Interviewer: The target is signal peptidase I from Mycoplasmoidales, possibly a single domain of it. Its site combines an exposed strand with neighbouring loops and short helical stretches.

The target sequence is: MFLFIFYFFLVKINGNSMLPLLKNGEWKLAFKYGPYNQKDIIIFEQNGVNVVKMIVGKEGDKIIIKNNNLFINNNLITSLFMGNFGDDIELIVPKNHFFVLGTNLNFSDDSRVFGFINSHQIIGKILF

The starting design, a 63-residue minibinder, is: MKYEFKEGKKPTGPVKTIMFFVLSDPEDEKRMERAIEEAAAEGLEAQAILLGNQVRIVFYYKK

Modelled complex:
């Protein structure tokens, strides 16, 4: 049995929300399974469409966006992102959920708008 | 517990913070209730947007 096809798939990047990490039109290799952790770039289904974003919070994480800075469990992580985070946000990620952001903040519809994603929505994670 | 949701309205003053809660998670429901109570004690207003089984709450100052 050829196991590669059962564990991996190709993803064509559509849009600019993950710049500079992912460029529109790029092909990426994705792994179908977890585990899923902070900084993983995941593909998930949202309202019938496949979406690509970065995990910034997993179950139990404290997320604070304040004065255009991002804190994850009180650690400053702002440098991974370009643009403005927008209005301040404060939350704890509940069980079986993730908080996700695009790295190109000003051009990303992400958890700042649609909230947490459930783990069952995740299709895989980008490897390279 | 009382929820007063005002869909479709923009905040009338500066935003203090935005929070998200999963309505089917008991711990999140408790955190939401506390957040609403604390905001009321501070004189803040709140507007909520339902996102399926979640709520996005914008806490803001009166103008």
């Amino acid at each position: 049995m050829f196991l590669f096809i059962f564990y991996f798939f190709l993803v064509k990047i559509n849009g600019n929300s993950m710049l500079p990490l992912l460029k529109n039109g790029e092909w990426k290799l994705a792994f179908k399974y977890g585990p899923y952790n902070q900084k993983d770039i995941i593909i998930f289904e949202q309202n019938g469409v496949n979406v690509v974003k970065m995990i910034v919070g997993k179950e139990g994480d404290k997320i604070i966006i304040k004065n255009n800075n991002l804190f994850i469990n009180n650690n400053l992580i702002t440098s991974l992102f370009m643009g403005n985070f927008g209005d301040d946000i404060e939350l704890i990620v509940p069980k079986n959920h993730f908080f996700v952001l695009g790295t190109n903040l000003n051009f990303s519809d992400d958890s700042r708008v649609f909230g947490f994603i459930n783990s069952h929505q995740i299709i895989g994670k980008i490897l390279f | 517990m009382k929820y007063e949701f005002k869909e479709g309205k923009k905040p009338t003053g500066p935003v203090k913070t935005i929070m998200f809660f999963v309505l089917s998670d008991p711990e999140d429901e408790k955190r939401m209730e506390r957040a609403i109570e604390e905001a009321a004690a501070e004189g803040l207003e709140a507007q909520a947007i339902l996102l399926g089984n979640q709520v996005r709450i914008v806490f803001y100052y009166k103008k």

How do they meet?

Designer: Every structure here, like every gain, loss or tie, is computed rather than measured. The binder's first strand pairs with the target through backbone hydrogen bonds from I18 to target D88 and E90. Further along, binder F20 sits among target L91, F99, R112, G115 and F116, while binder V22 meets target P94, H97 and F116. All substitutions are in the binder, and residues numbered 87 or higher belong to the target.

Interviewer: What happens with T17Y, I18R and V22M?

Designer: The variant scores far below the start. All three enlarge side chains on the first strand, where T17 grazes the target, I18 rests on D87 and V22 lies against P94. Crowding is plausible, but the variant has no reliable placement to confirm it.

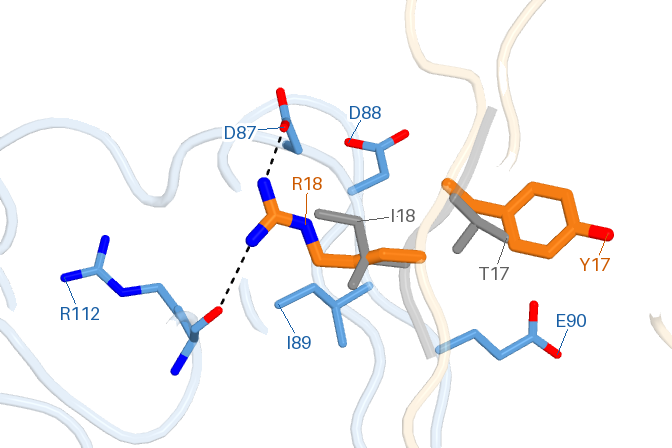
I18R and T17Y near target D87, D88 and E90, with old side chains gray, new ones orange and target residues blue. In every panel, a dashed line is a polar contact in that particular model; some don't hold up in repeat predictions, and the text doesn't count them.

Interviewer: And V22R, R31H, L51W and R56V?

Designer: This also scores far below the start, with no dependable docking. It replaces the arginines that hydrogen-bond to the backbone of target I92 and R112, adds bulk beside F114 and puts a charge into V22's largely nonpolar contact. Any of these could hurt.

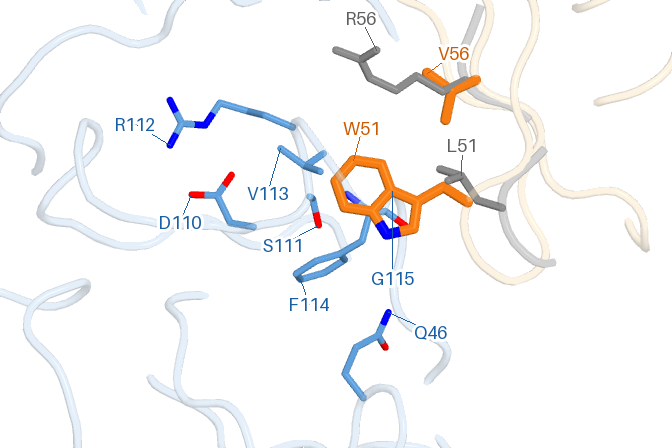
L51W and R56V, overlaid on the earlier pose, near target R112, V113 and F114.

Interviewer: What about V22I, E42K and Q54N?

Designer: That scores above the start and becomes the best design so far. I22 keeps the contacts with P94, H97 and F116, and its extra carbon may fill the space better. On the third strand, the shorter N54 preserves the hydrogen bond to F116's backbone, while helix position 42 stays off the interface. F20 gains V113 and R56 loses its bond to R112. No single substitution can take the credit.

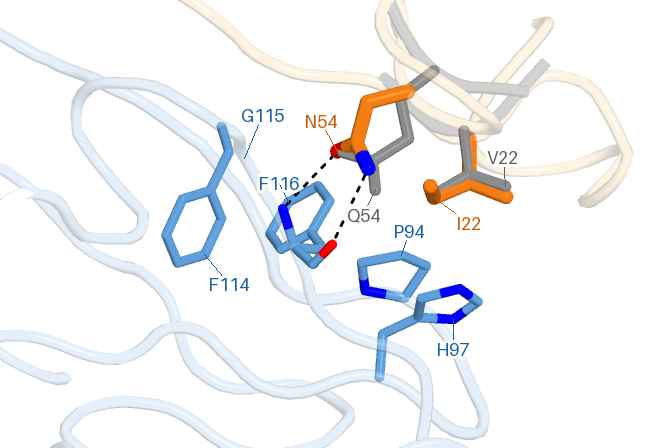
V22I and Q54N with target P94, H97, G115 and F116.

Interviewer: How do K16D, I18L, D25G and N53S fare?

Designer: They score far below the best design so far, leaving the binder's position uncertain. D16 may be repelled by target D88, and leucine is less suited to a strand than isoleucine. The loop changes could also cost D25's contact with P94 and N53's hydrogen bond to H97.

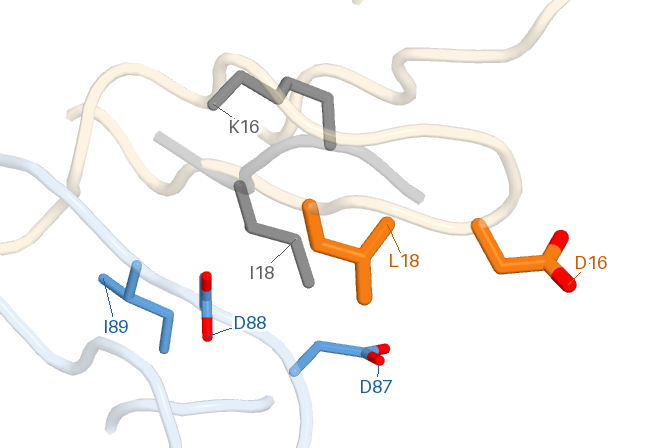
I18L and K16D, overlaid on the earlier pose, beside target D87, D88 and I89.

Interviewer: What comes of E7N, T17K, R34E and N53E?

Designer: The variant scores above the best design so far, and all four carry forward. Where T17 only brushes the target strand, K17 lies against D88 and E90 and forms a salt bridge with E90, a natural match for that acidic stretch. In the loop, E53 keeps the H97 hydrogen bond and adds one to N118. Positions 7 and 34 make no lasting contact, so the other two are likelier contributors.

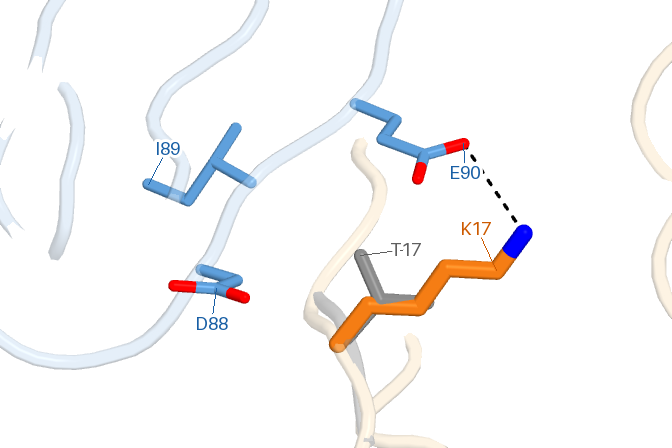
T17K beside target D88, I89 and E90.

Interviewer: From there, what about F20Y, R31P and E53S?

Designer: The result scores far below the best design so far. Y20 stays in the pocket and adds hydrogen bonds to the backbone of S111 and R112, but P31 loses I92 and S53 loses H97 and N118. Binder D28 also leaves P94, perhaps because proline distorts the helix, and K17 leaves D88. The tyrosine's own effect is unresolved.

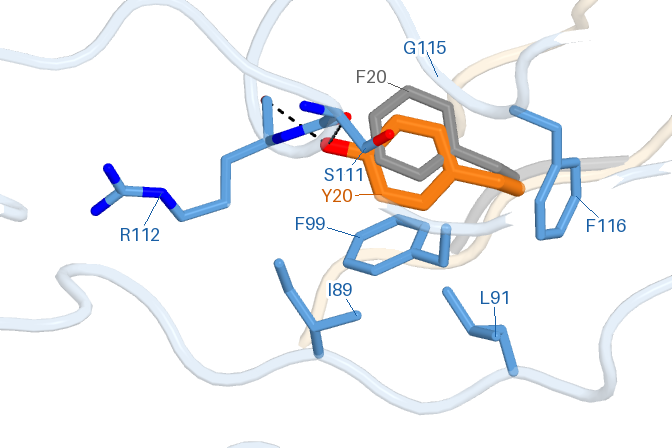
F20Y among target L91, F99, S111, R112 and F116.

Interviewer: And K17N, F20K and D25V?

Designer: They score far below the best design so far, and no trustworthy complex emerges. Asparagine cannot keep the E90 salt bridge, and V25 alters a loop contact with P94. Lysine at 20 would put a charge among L91, V113 and F116, which is probably costly.

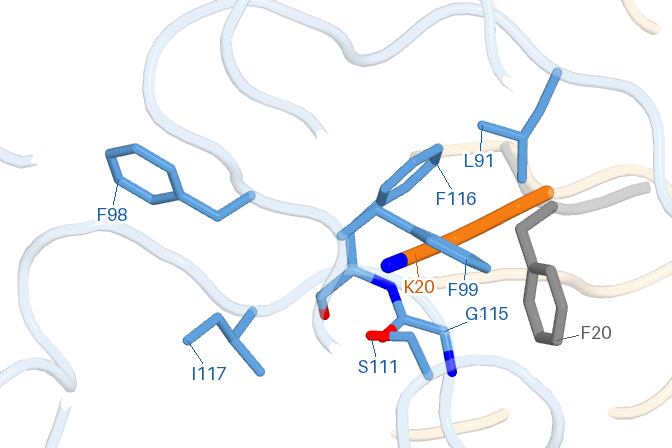
F20K, overlaid on the earlier pose, near target L91, F99 and F116.

Interviewer: What do I22V, E53N and N54M do?

Designer: Together they score far below the best design so far. V22 touches the same residues as isoleucine, but N53 loses the bonds to H97 and N118. M54 lies against G115 and F116 without asparagine's hydrogen bond to the backbone, suggesting that nonpolar contact is a poor replacement for these polar links.

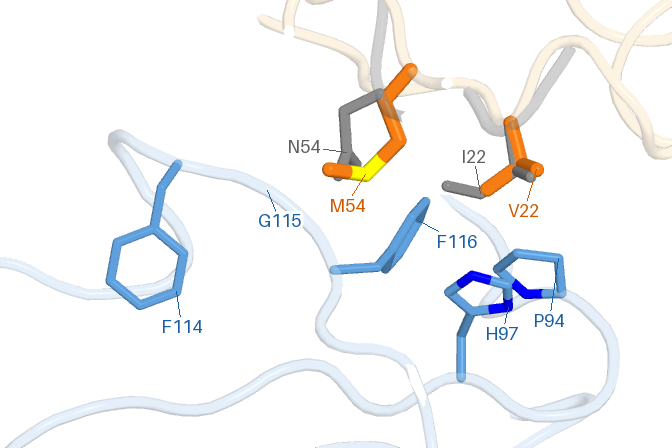
I22V and N54M with target P94, H97, G115 and F116.

Interviewer: How about K17T, I18R and I22F?

Designer: This variant scores far below the best design so far and cannot be placed reliably. It gives up the E90 salt bridge, and phenylalanine may be too large beside P94 and H97. Arginine at 18 might seem suited to target D87, yet both variants carrying it fare badly, each with a larger residue at 22 as well.

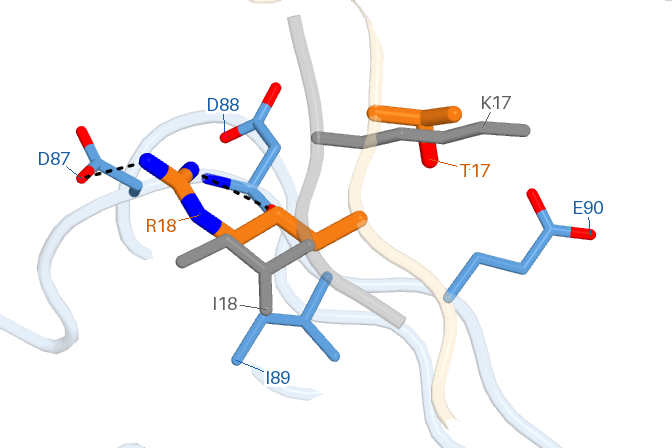
I18R and K17T along target D87, D88, I89 and E90.

Interviewer: What happens with A40K, Q47L and A48L?

Designer: They score above the best design so far and are kept. Position 40 is in the helix and the others in the second strand, and none steadily touches the target before or after. Binder V15 even loses its hold on D87, so the contacts don't explain the gain. The leucines might stabilize the binder's own fold.

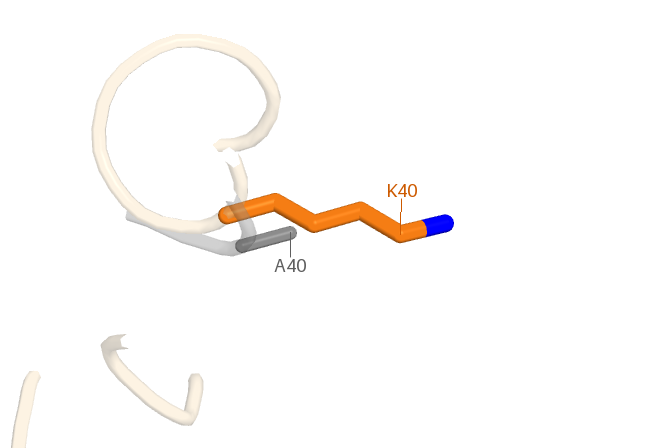
A40K, with no target residue close enough to be drawn.

Interviewer: And V15N, M19Q, E53R and N54E?

Designer: That set scores far below the best design so far, with no clear binding arrangement. It makes residues beside D87 and E90 more polar, reverses the charge facing H97 and N118, and replaces the amide bonded to F116's backbone. Glutamate's side chain cannot donate a hydrogen bond as asparagine's can, which may matter there.

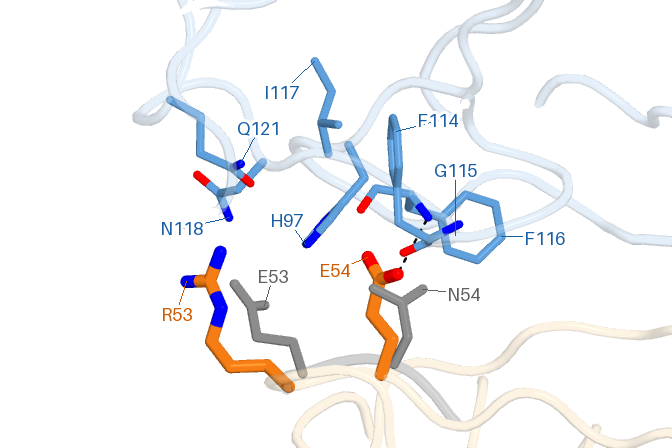
N54E and E53R near target H97, G115, F116 and N118.

Interviewer: Where do F20L, R31M, N54I and R56Y land?

Designer: They score far below the best design so far, and the docking is uncertain. Leucine may underfill the pocket around F20, and isoleucine has no amide to offer F116's backbone. R31's contact with I92 and R56's glancing approach to R112 could suffer too.

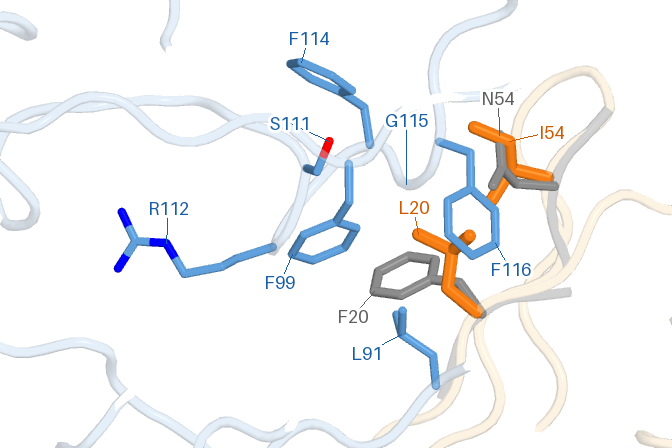
F20L and N54I, overlaid on the earlier pose, near target L91, F99, G115 and F116.

Interviewer: What about I22V, E53N and Y61K?

Designer: The variant scores below the best design so far. V22 keeps its partners, N53 only grazes H97, position 61 stays off the interface, and binder L51 gains F114. The drop is smaller than when I22V and E53N come with N54M, which hints that N54 matters, although other residues differ too.

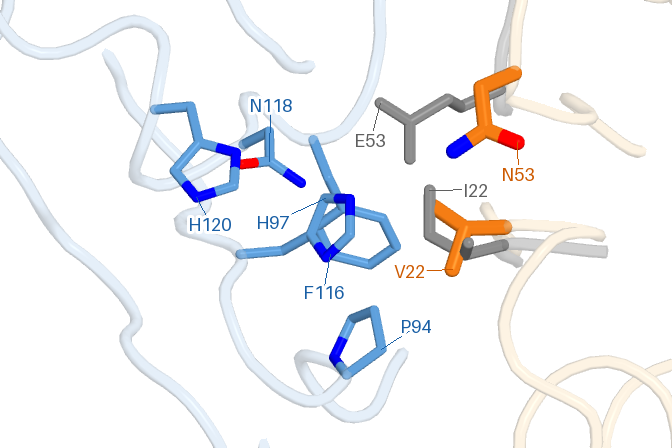
I22V and E53N with target P94, H97, F116 and N118.

Interviewer: And I22V with K40A and Y61E?

Designer: That too scores below the best design so far. Neither 40 nor 61 holds a target contact, and V22 still meets P94, H97 and F116. Elsewhere K17 loses D88, while L51 settles against F114 and E53 against H97. Every return to valine accompanies a drop, suggesting that isoleucine fits better, though the change never comes alone.

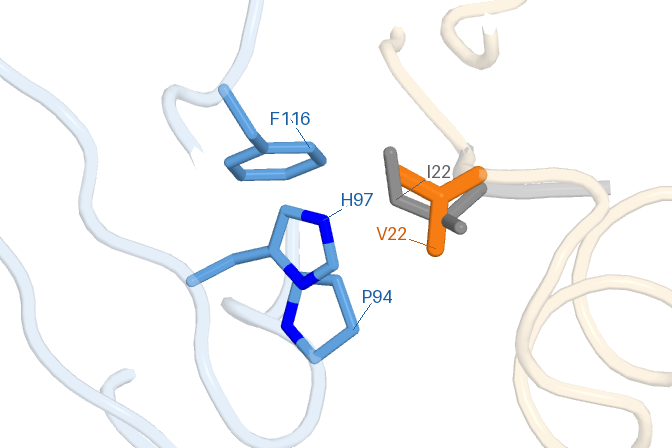
I22V beside target P94, H97 and F116.

Interviewer: How do I18L, L51G, N54Q and R56E compare?

Designer: They score far below the best design so far. L18 preserves the strand pairing and adds contact with I89, and Q54 bonds to the backbone of both F114 and F116. However, G51 loses its light touch on the target, E56 only skims V113, and F20 loses R112 and V113. Positions 51 and 56 may support the sheet around F20, with glycine loosening it.

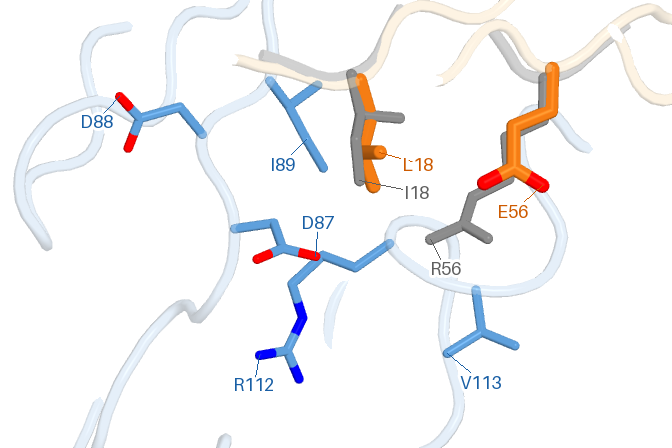
I18L and R56E with target D87, I89, R112 and V113.

Interviewer: What follows from F20V, F21M and E53W?

Designer: The combination scores far below the best design so far, without a credible placement. Valine probably cannot span the pocket from L91 to F116, and tryptophan replaces the carboxylate bonded to H97 and N118 with a bulky ring. F21 hardly reaches F116, so M21 might act through the fold.

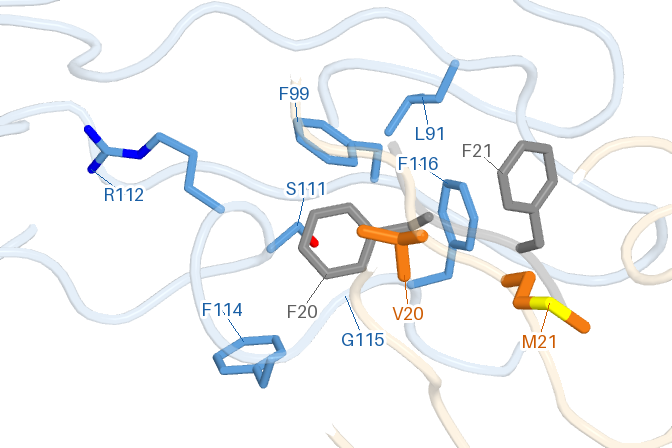
F20V and F21M near target L91, F99, R112 and F116.

Interviewer: And K17V, E53D and Y61D?

Designer: This scores about level with the best design so far, which stays in place. V17 trades the salt bridge for contact with I89 and E90, the shorter D53 loses the bonds to H97 and N118, and position 61 remains uninvolved. Those polar links are apparently dispensable in this combination, perhaps because valine suits a strand well.

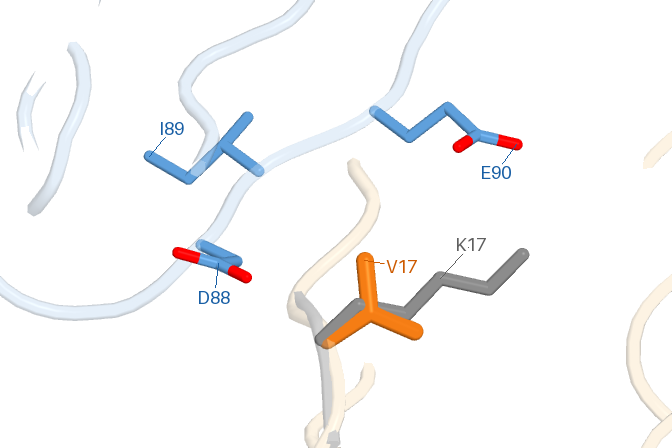
K17V beside target D88, I89 and E90.

Interviewer: Which design is best overall?

Designer: It is the one carrying E7N, T17K, V22I, R34E, A40K, E42K, Q47L, A48L, N53E and Q54N. It scores far above the start, and its interface is predicted with confidence.

Its sequence is: MKYEFKNGKKPTGPVKKIMFFILSDPEDEKRMEEAIEEAKAKGLEALLILLGENVRIVFYYKK

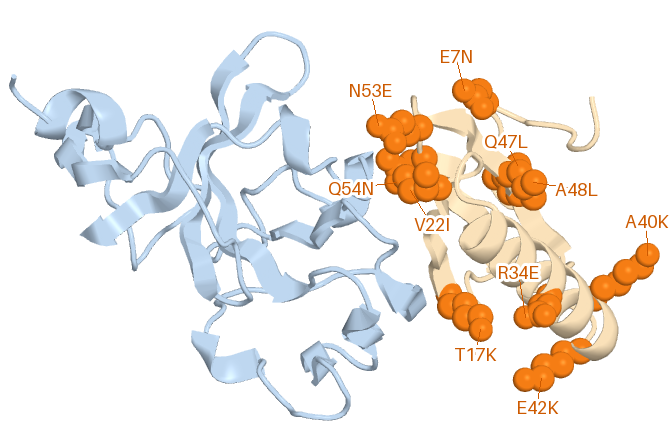
The whole final complex, with the target pale blue, the binder pale orange and side chains that differ from the start as orange spheres.

Interviewer: So what does this target want from a binder?

Designer: The predictions favor a strand that pairs with target D88 and E90 through I18, with M19 resting on E90. That strand presents phenylalanine at 20 to the pocket around L91 and F116, and a medium, branched nonpolar residue at 22, preferably isoleucine, to P94 and H97. A short amide at 54 bonds to F116's backbone, while D28 and R31 in the helix cover P94 and I92. Lysine at 17 and glutamate at 53 add polar links, though a variant with valine and aspartate there does about as well.

The predictions disfavor variants with small or charged residues at 20, bulky ones at 22, no amide at 54, proline in the helix or glycine in the second strand. Since the substitutions always come in groups, each of these preferences remains an inference.